# Reading an antibody interface on a DUF5753 protein

A phenylalanine in a loop supplies the only aromatic ring at this site, beside helices rich in charged side chains. The target is a DUF5753 domain-containing protein from Actinomadura, possibly just one domain of it, and the binder is an antibody Fv.

Target: MSAATKTATAKTCPAWCAGDHADSADYRHHQGRGITPTFGLYASISWSEPLTATARAMDAGPKVFFKVGDGSLSLTAQQATDLAEVMEELERDDAAGLLRDMVARIERAS

Starting binder: VH: QVQLQESGPGLVAPSQSLSITCTVSGFSRSYSIYNWVRQPPGKGLEWLGMISNTGKTSYNSALKSRLSISKDNSKSQVFLKMNSLHTDDTARYYCARRTHRGMTYWGQGTTVTVSS VL: DIVLTQSPASLSASVGETVTITCRASGNIEDNLAWYQQKQGKSPQLLVYYVDFLADGVPSRFSGSGSGTQYSLKINSLQPDDFGSYYCQHVGDTPTFGGGTKLEIK

Every structure and every change in binding here comes from computation, not experiment. H: and L: mark the binder's heavy and light chains, each numbered sequentially rather than by an antibody scheme; target residues have no prefix. Each mutant is made from the baseline, the best design so far, and compared with it.

## 1. L:Tyr49 and L:Tyr50

Problem: Valine goes in place of both L:Tyr49, a framework residue grazing Asp101, and L:Tyr50, which lies against Ile35, Asp101 and Met102 from CDR-L2. Would the prediction be a step backward?

Solution: Yes, predicted binding worsens greatly, and no reliable complex emerges. Short, branched valines may leave space unfilled, though either substitution could be responsible.

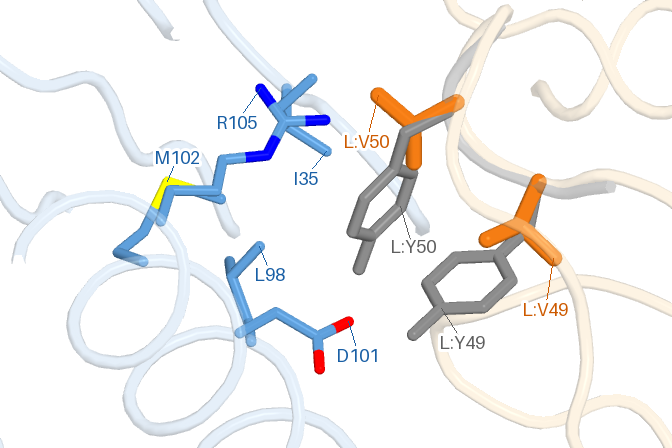
Valine in place of L:Tyr49 and L:Tyr50 near Ile35, Asp101 and Met102, with old side chains gray, new ones orange and target residues blue. Each close-up shows one of several predicted models, with close polar atoms joined by dashes; the text counts only contacts that most of the models share.

## 2. H:Arg98

Problem: H:Arg98, in CDR-H3, hydrogen-bonds to the backbone of Pro37. Is any binding penalty predicted for glutamine in its place?

Solution: None; the model gives a large bonus, and this mutant becomes the baseline. Glutamine keeps the hydrogen bond, while CDR-L1 gains contacts with Gly34 and Ile35. A backbone carbonyl needs no charged partner, so a smaller, neutral donor may let the target's loop settle closer.

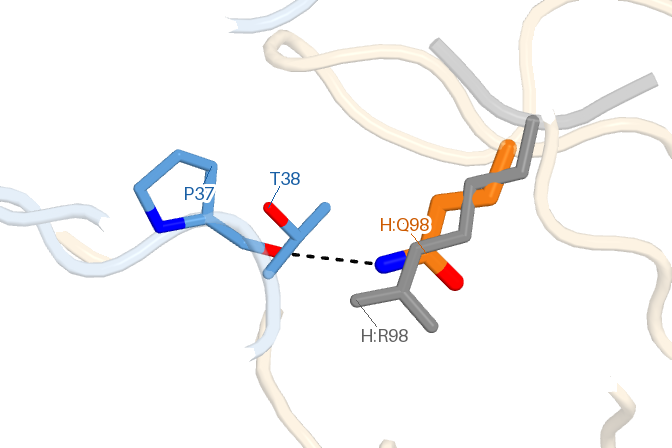
Glutamine in place of H:Arg98, beside Pro37 and Thr38.

## 3. L:Asp31 and L:Tyr50

Problem: Asparagine goes in place of L:Asp31, which forms salt bridges with Arg33 and Arg105 and a backbone hydrogen bond with Gly34. Glycine replaces L:Tyr50, now hydrogen-bonded to Asp101 and Arg105 besides its packing. Is predicted binding stronger or weaker?

Solution: Much weaker in the model. Asparagine only rests against Arg33, glycine skims Arg33 and Ile35, and H:Gln98 loses its hydrogen bond. Removing charge and bulk together probably loosens the hold on both loop and helix.

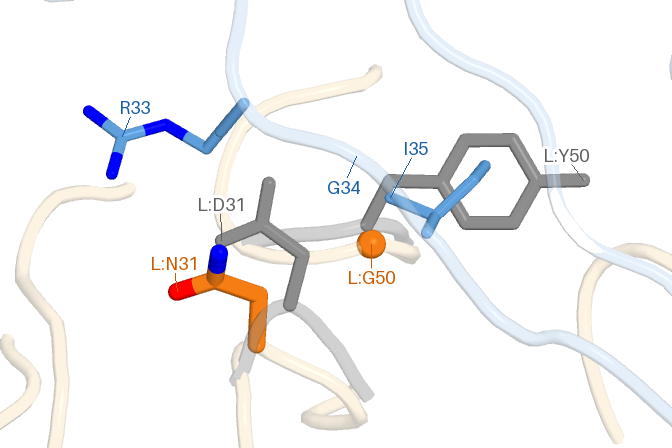
Asparagine in place of L:Asp31 and glycine in place of L:Tyr50 near Arg33, Gly34 and Ile35, with the old binder laid onto the new pose.

## 4. H:Ser30, H:Tyr31 and L:Asp52

Problem: Glycine goes in place of H:Ser30, which brushes Glu91, and phenylalanine in place of H:Tyr31, which sits against Arg92 and Asp94. Tyrosine replaces L:Asp52, a salt-bridge partner of Arg108. What happens to predicted affinity?

Solution: It falls sharply, with no dependable pose. Losing the charge opposite Arg108 is a plausible cause, but the three effects cannot be separated.

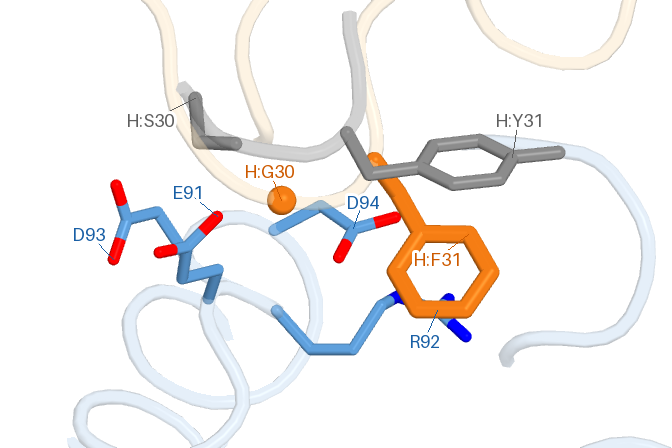
Glycine in place of H:Ser30 and phenylalanine in place of H:Tyr31 near Glu91, Arg92 and Asp94, overlaid on the baseline pose.

## 5. H:Arg29

Problem: H:Arg29, in CDR-H1, leans against Glu91. Is threonine in its place predicted to be harmful or helpful?

Solution: Very harmful, apparently; the model finds no convincing placement. In the starting design this arginine also reaches Glu88 and Asp93, suggesting that this acidic patch suits a long, positive side chain.

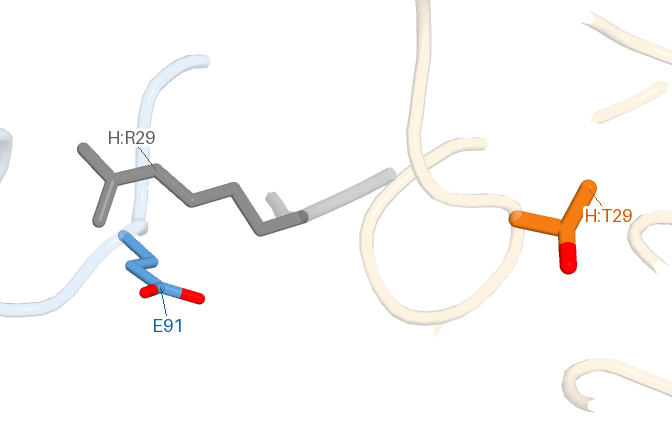
Threonine in place of H:Arg29 near Glu91, overlaid on the baseline pose.

## 6. H:Arg29, H:Gln98 and L:Asn32

Problem: Histidine goes in place of H:Arg29, beside Glu91, and phenylalanine in place of H:Gln98, the donor to Pro37. Threonine replaces L:Asn32, which touches Ile35 and hydrogen-bonds to the Thr36 backbone. Could this boost predicted binding?

Solution: No, it is expected to reduce binding considerably. Histidine scarcely reaches Glu91, phenylalanine rests on Pro37 and Thr38, and threonine on Thr36. The lost hydrogen bonds suggest that packing is a poor substitute along this loop's backbone, although losing the arginine may also matter.

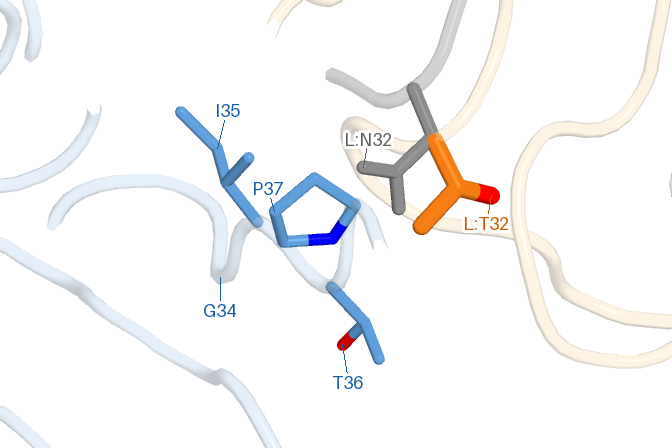
Threonine in place of L:Asn32, beside Ile35, Thr36 and Pro37.

## 7. L:Glu30, L:Val91 and L:Asp93

Problem: Histidine goes in place of L:Glu30, hydrogen-bonded to the Gly34 backbone, and tryptophan in place of L:Val91, which grazes Thr36 and Pro37. Isoleucine replaces L:Asp93, which lies against Phe39 and hydrogen-bonds to its backbone. Would the model call this a step backward?

Solution: Yes, a long one, leaving no trustworthy pose. Tryptophan may crowd the loop, and isoleucine's side chain cannot hydrogen-bond, but no single culprit is established.

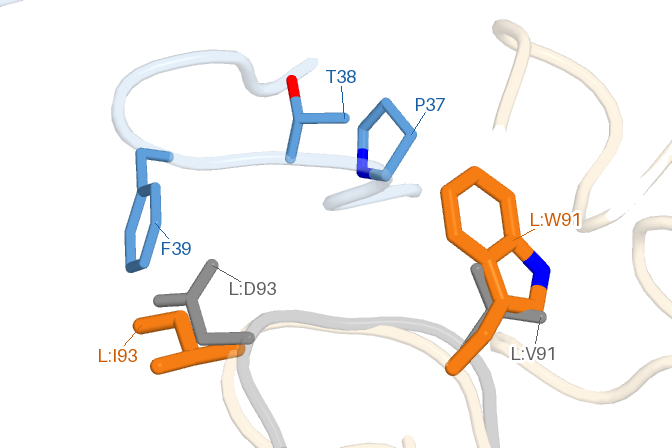
Tryptophan in place of L:Val91 and isoleucine in place of L:Asp93 near Pro37, Thr38 and Phe39, overlaid on the baseline pose.

## 8. H:Ile33 and L:Phe53

Problem: Leucine goes in place of H:Ile33, which touches Thr38, and threonine in place of L:Phe53, which covers Arg105 and Arg108. Any predicted binding penalty?

Solution: None, and no bonus either, so the baseline stays. Leucine reaches both Thr38 and Phe39, while threonine makes no lasting contact. A gain may offset a loss, or both may matter little.

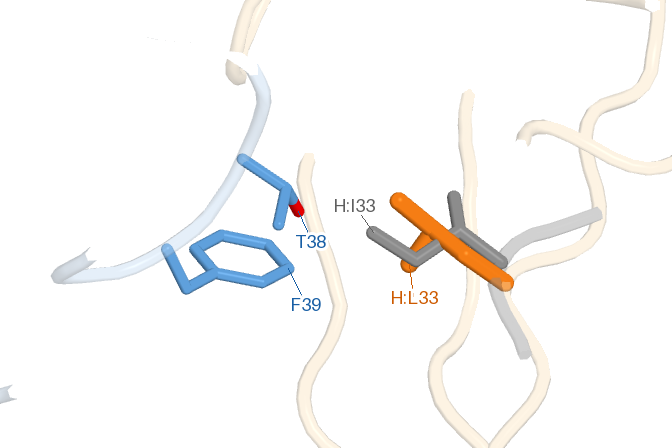
Leucine in place of H:Ile33, beside Thr38 and Phe39.

## 9. H:His100 and L:Glu30

Problem: Asparagine goes in place of H:His100, which nestles among Pro37, Asp94, Gly97 and Leu98, hydrogen-bonding to Asp101 and the Gly97 backbone. Aspartate replaces L:Glu30, the partner of Gly34. Stronger or weaker predicted binding?

Solution: Stronger in the model, and both substitutions join the baseline. Asparagine keeps both hydrogen bonds but leaves Asp94, and aspartate shifts to Arg33. Packing on Ala104 and Arg105 grows elsewhere. Smaller polar side chains may allow a snugger fit, though neither earns individual credit.

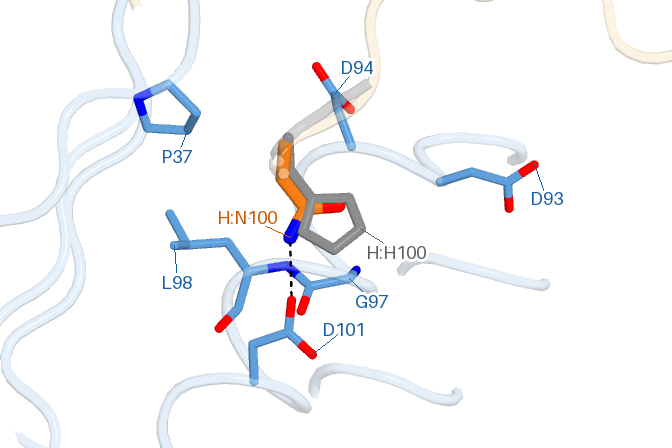
Asparagine in place of H:His100, among Pro37, Gly97, Leu98 and Asp101.

## 10. H:Phe27, L:Asp31 and L:Tyr50

Problem: Alanine goes in place of H:Phe27, which brushes Asp93, and glutamate in place of L:Asp31, bridging Arg33 and Arg105. Methionine replaces L:Tyr50, which meets Ile35, Asp101 and Met102. What does this do to computed affinity?

Solution: Nothing meaningful, and the baseline stands. Alanine makes no persistent contact. Glutamate keeps the Arg105 salt bridge while L:Asp30 takes over the one to Arg33, and methionine lies against Ile35, Asp101 and Arg105. Preserving charge and bulk probably keeps the interface intact.

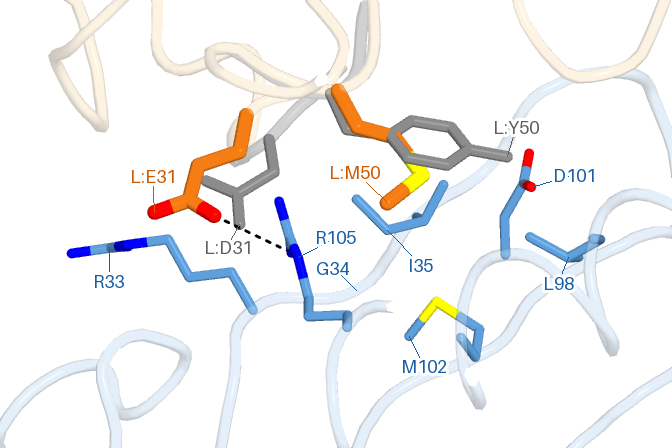
Glutamate in place of L:Asp31 and methionine in place of L:Tyr50, near Arg33, Ile35, Asp101 and Arg105.

## 11. L:Asp93

Problem: L:Asp93, in CDR-L3, touches Phe39 and hydrogen-bonds to its backbone. Does the model find glutamate in its place harmful or helpful?

Solution: Neither, apparently, so aspartate stays. Glutamate keeps the packing but loses the hydrogen bond, while L:Tyr50 regains a backbone one to Arg105. The bond to Phe39 thus seems replaceable.

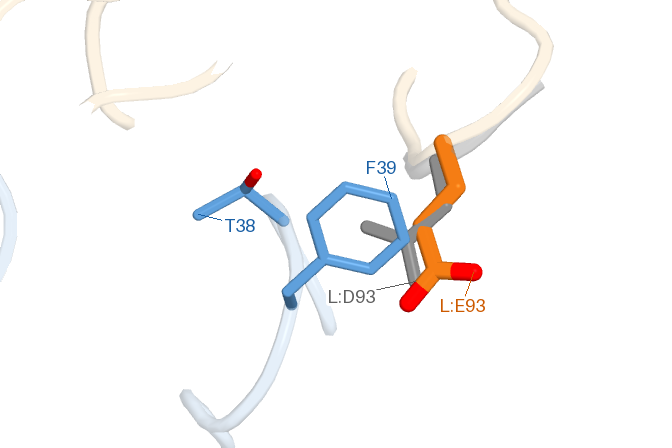
Glutamate in place of L:Asp93, beside Thr38 and Phe39.

## 12. H:Ser58

Problem: H:Ser58, in CDR-H2, only skims Phe39. Could alanine in its place boost predicted binding?

Solution: No, binding is expected to stay level, and serine is kept. Alanine has no stable contact, and a few contacts shift elsewhere. This peripheral hydroxyl probably contributes little.

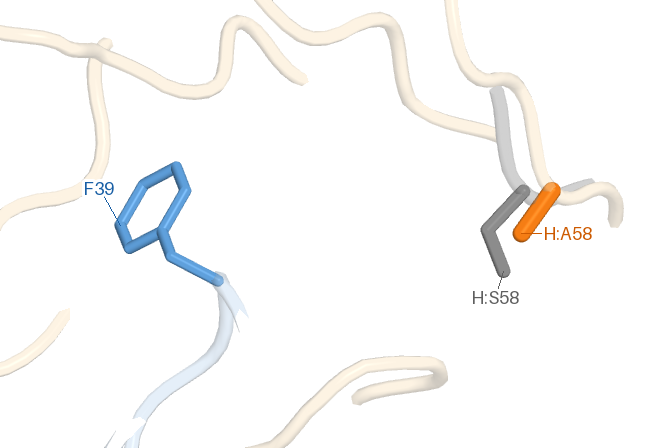
Alanine in place of H:Ser58, near Phe39.

## 13. L:Tyr49

Problem: Framework residue L:Tyr49 makes only glancing contact with Asp101. Would methionine in its place be a step backward in the prediction?

Solution: Yes, predicted binding worsens greatly, with no reliable pose. So faint a contact does not explain this; the tyrosine may instead support the neighboring binding loops.

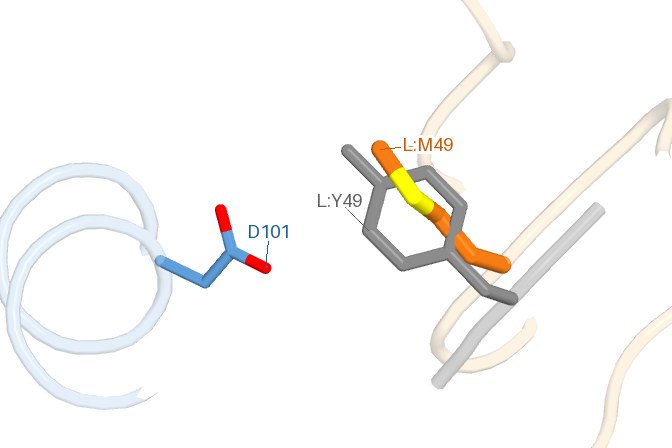
Methionine in place of L:Tyr49, near Asp101.

## 14. L:Asp31 and L:Tyr49

Problem: Tyrosine goes in place of L:Asp31, between Arg33 and Arg105, and leucine in place of L:Tyr49, at the edge of Asp101. Is a binding penalty predicted?

Solution: Yes, a heavy one, and the complex cannot be placed with confidence. Tyrosine cannot form the salt bridges, but losing L:Tyr49 might suffice, as the methionine mutant suggests.

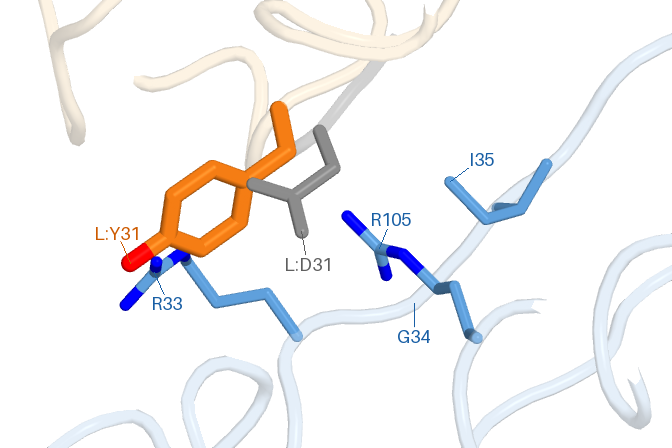
Tyrosine in place of L:Asp31 near Arg33, Gly34 and Arg105, overlaid on the baseline pose.

## 15. H:Thr54, H:Lys56 and L:Tyr50

Problem: Aspartate goes in place of H:Thr54, which has no regular target contact, and arginine in place of H:Lys56, which rests on Phe39. Methionine replaces L:Tyr50, against Ile35, Asp101 and Met102. Is modelled binding stronger or weaker?

Solution: Stronger, by prediction, and all three enter the baseline. Aspartate stays clear of the target, and arginine grazes Thr38 and Phe39. Methionine meets Ile35, Asp101 and Arg105, hydrogen-bonding to the last through its own backbone, while L:Asp93 gains a bond to Thr38. Flexible methionine may fit well between loop and helix, but it also appears in mutant 10 without a net gain, so the credit is uncertain.

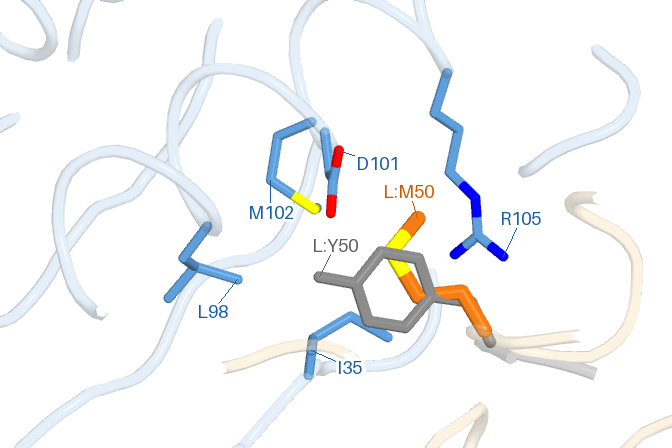
Methionine in place of L:Tyr50, among Ile35, Asp101 and Arg105.

## 16. H:Arg29, H:Asn100 and H:Arg101

Problem: Asparagine goes in place of both H:Arg29, now engaging Glu88, Glu91 and Asp93, and H:Arg101, salt-bridged to Asp101. Methionine replaces H:Asn100, hydrogen-bonded to Gly97 and Asp101. What happens to predicted affinity?

Solution: It drops steeply, and no credible pose remains. Stripping the charged and polar partners from these acidic residues is the likely reason, though each substitution's share is unknown.

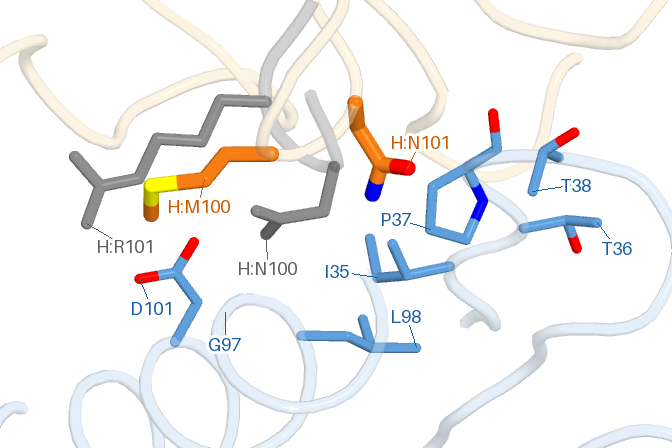
Methionine in place of H:Asn100 and asparagine in place of H:Arg101 near Pro37, Gly97 and Asp101, overlaid on the baseline pose.

## 17. H:Tyr31, H:Ile33 and L:Asp52

Problem: Serine goes in place of H:Tyr31, against Arg92, and phenylalanine in place of H:Ile33, against Thr38. Arginine replaces L:Asp52, salt-bridged to Arg108. Harmful or helpful, in the prediction?

Solution: Very harmful, apparently, with no well-defined complex. Arginine facing Arg108 should be repelled, though the lost tyrosine or the bulkier phenylalanine could also contribute.

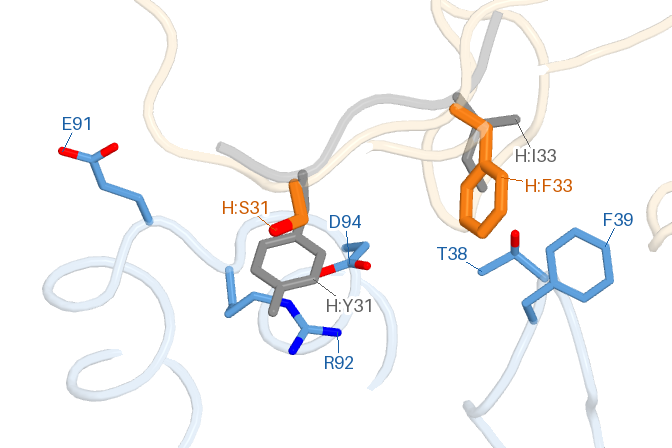
Serine in place of H:Tyr31 and phenylalanine in place of H:Ile33, near Thr38, Phe39 and Arg92.

## What this target wants

The best design is mutant 15, carrying H:Asp54, H:Arg56, H:Gln98, H:Asn100, L:Asp30 and L:Met50. It is predicted to bind far better than the start, with a confidently modelled interface.

Final binder: VH: QVQLQESGPGLVAPSQSLSITCTVSGFSRSYSIYNWVRQPPGKGLEWLGMISNDGRTSYNSALKSRLSISKDNSKSQVFLKMNSLHTDDTARYYCARQTNRGMTYWGQGTTVTVSS VL: DIVLTQSPASLSASVGETVTITCRASGNIDDNLAWYQQKQGKSPQLLVYMVDFLADGVPSRFSGSGSGTQYSLKINSLQPDDFGSYYCQHVGDTPTFGGGTKLEIK

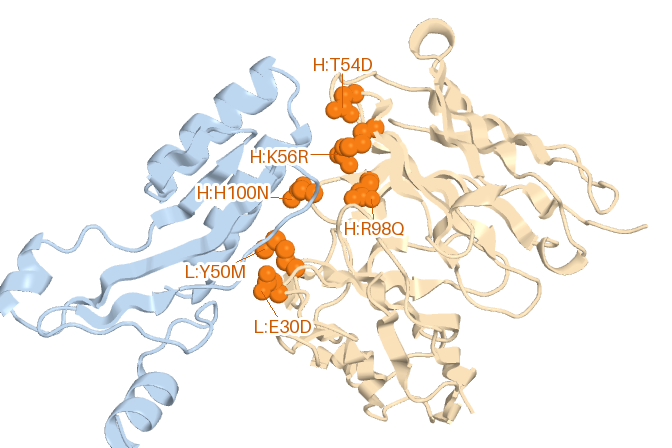
The final complex, with the target pale blue, the binder pale orange and side chains that differ from the start as orange spheres.

The predictions favor matching each charged patch. Acidic L:Asp31 and L:Asp52 face Arg33, Arg105 and Arg108, while H:Arg29 and H:Arg101 pair with Asp93 and Asp101. Between them, the model prefers neutral hydrogen-bonding amides: H:Gln98 at the Pro37 backbone, L:Asn32 at the Thr36 backbone, and H:Asn100 at Gly97 and Asp101. Position L:50 appears to need a sizable side chain, tyrosine or methionine, against Ile35 and the helix, and L:93 accepts either acid beside Phe39.

The clearest changes to avoid, on these predictions, are shortening H:Arg29 and replacing L:Tyr49, despite the latter's faint contact. Removing or reversing the light chain's negative charges and trading backbone hydrogen bonds for hydrophobic bulk also look unfavorable, although that evidence comes only from combined substitutions.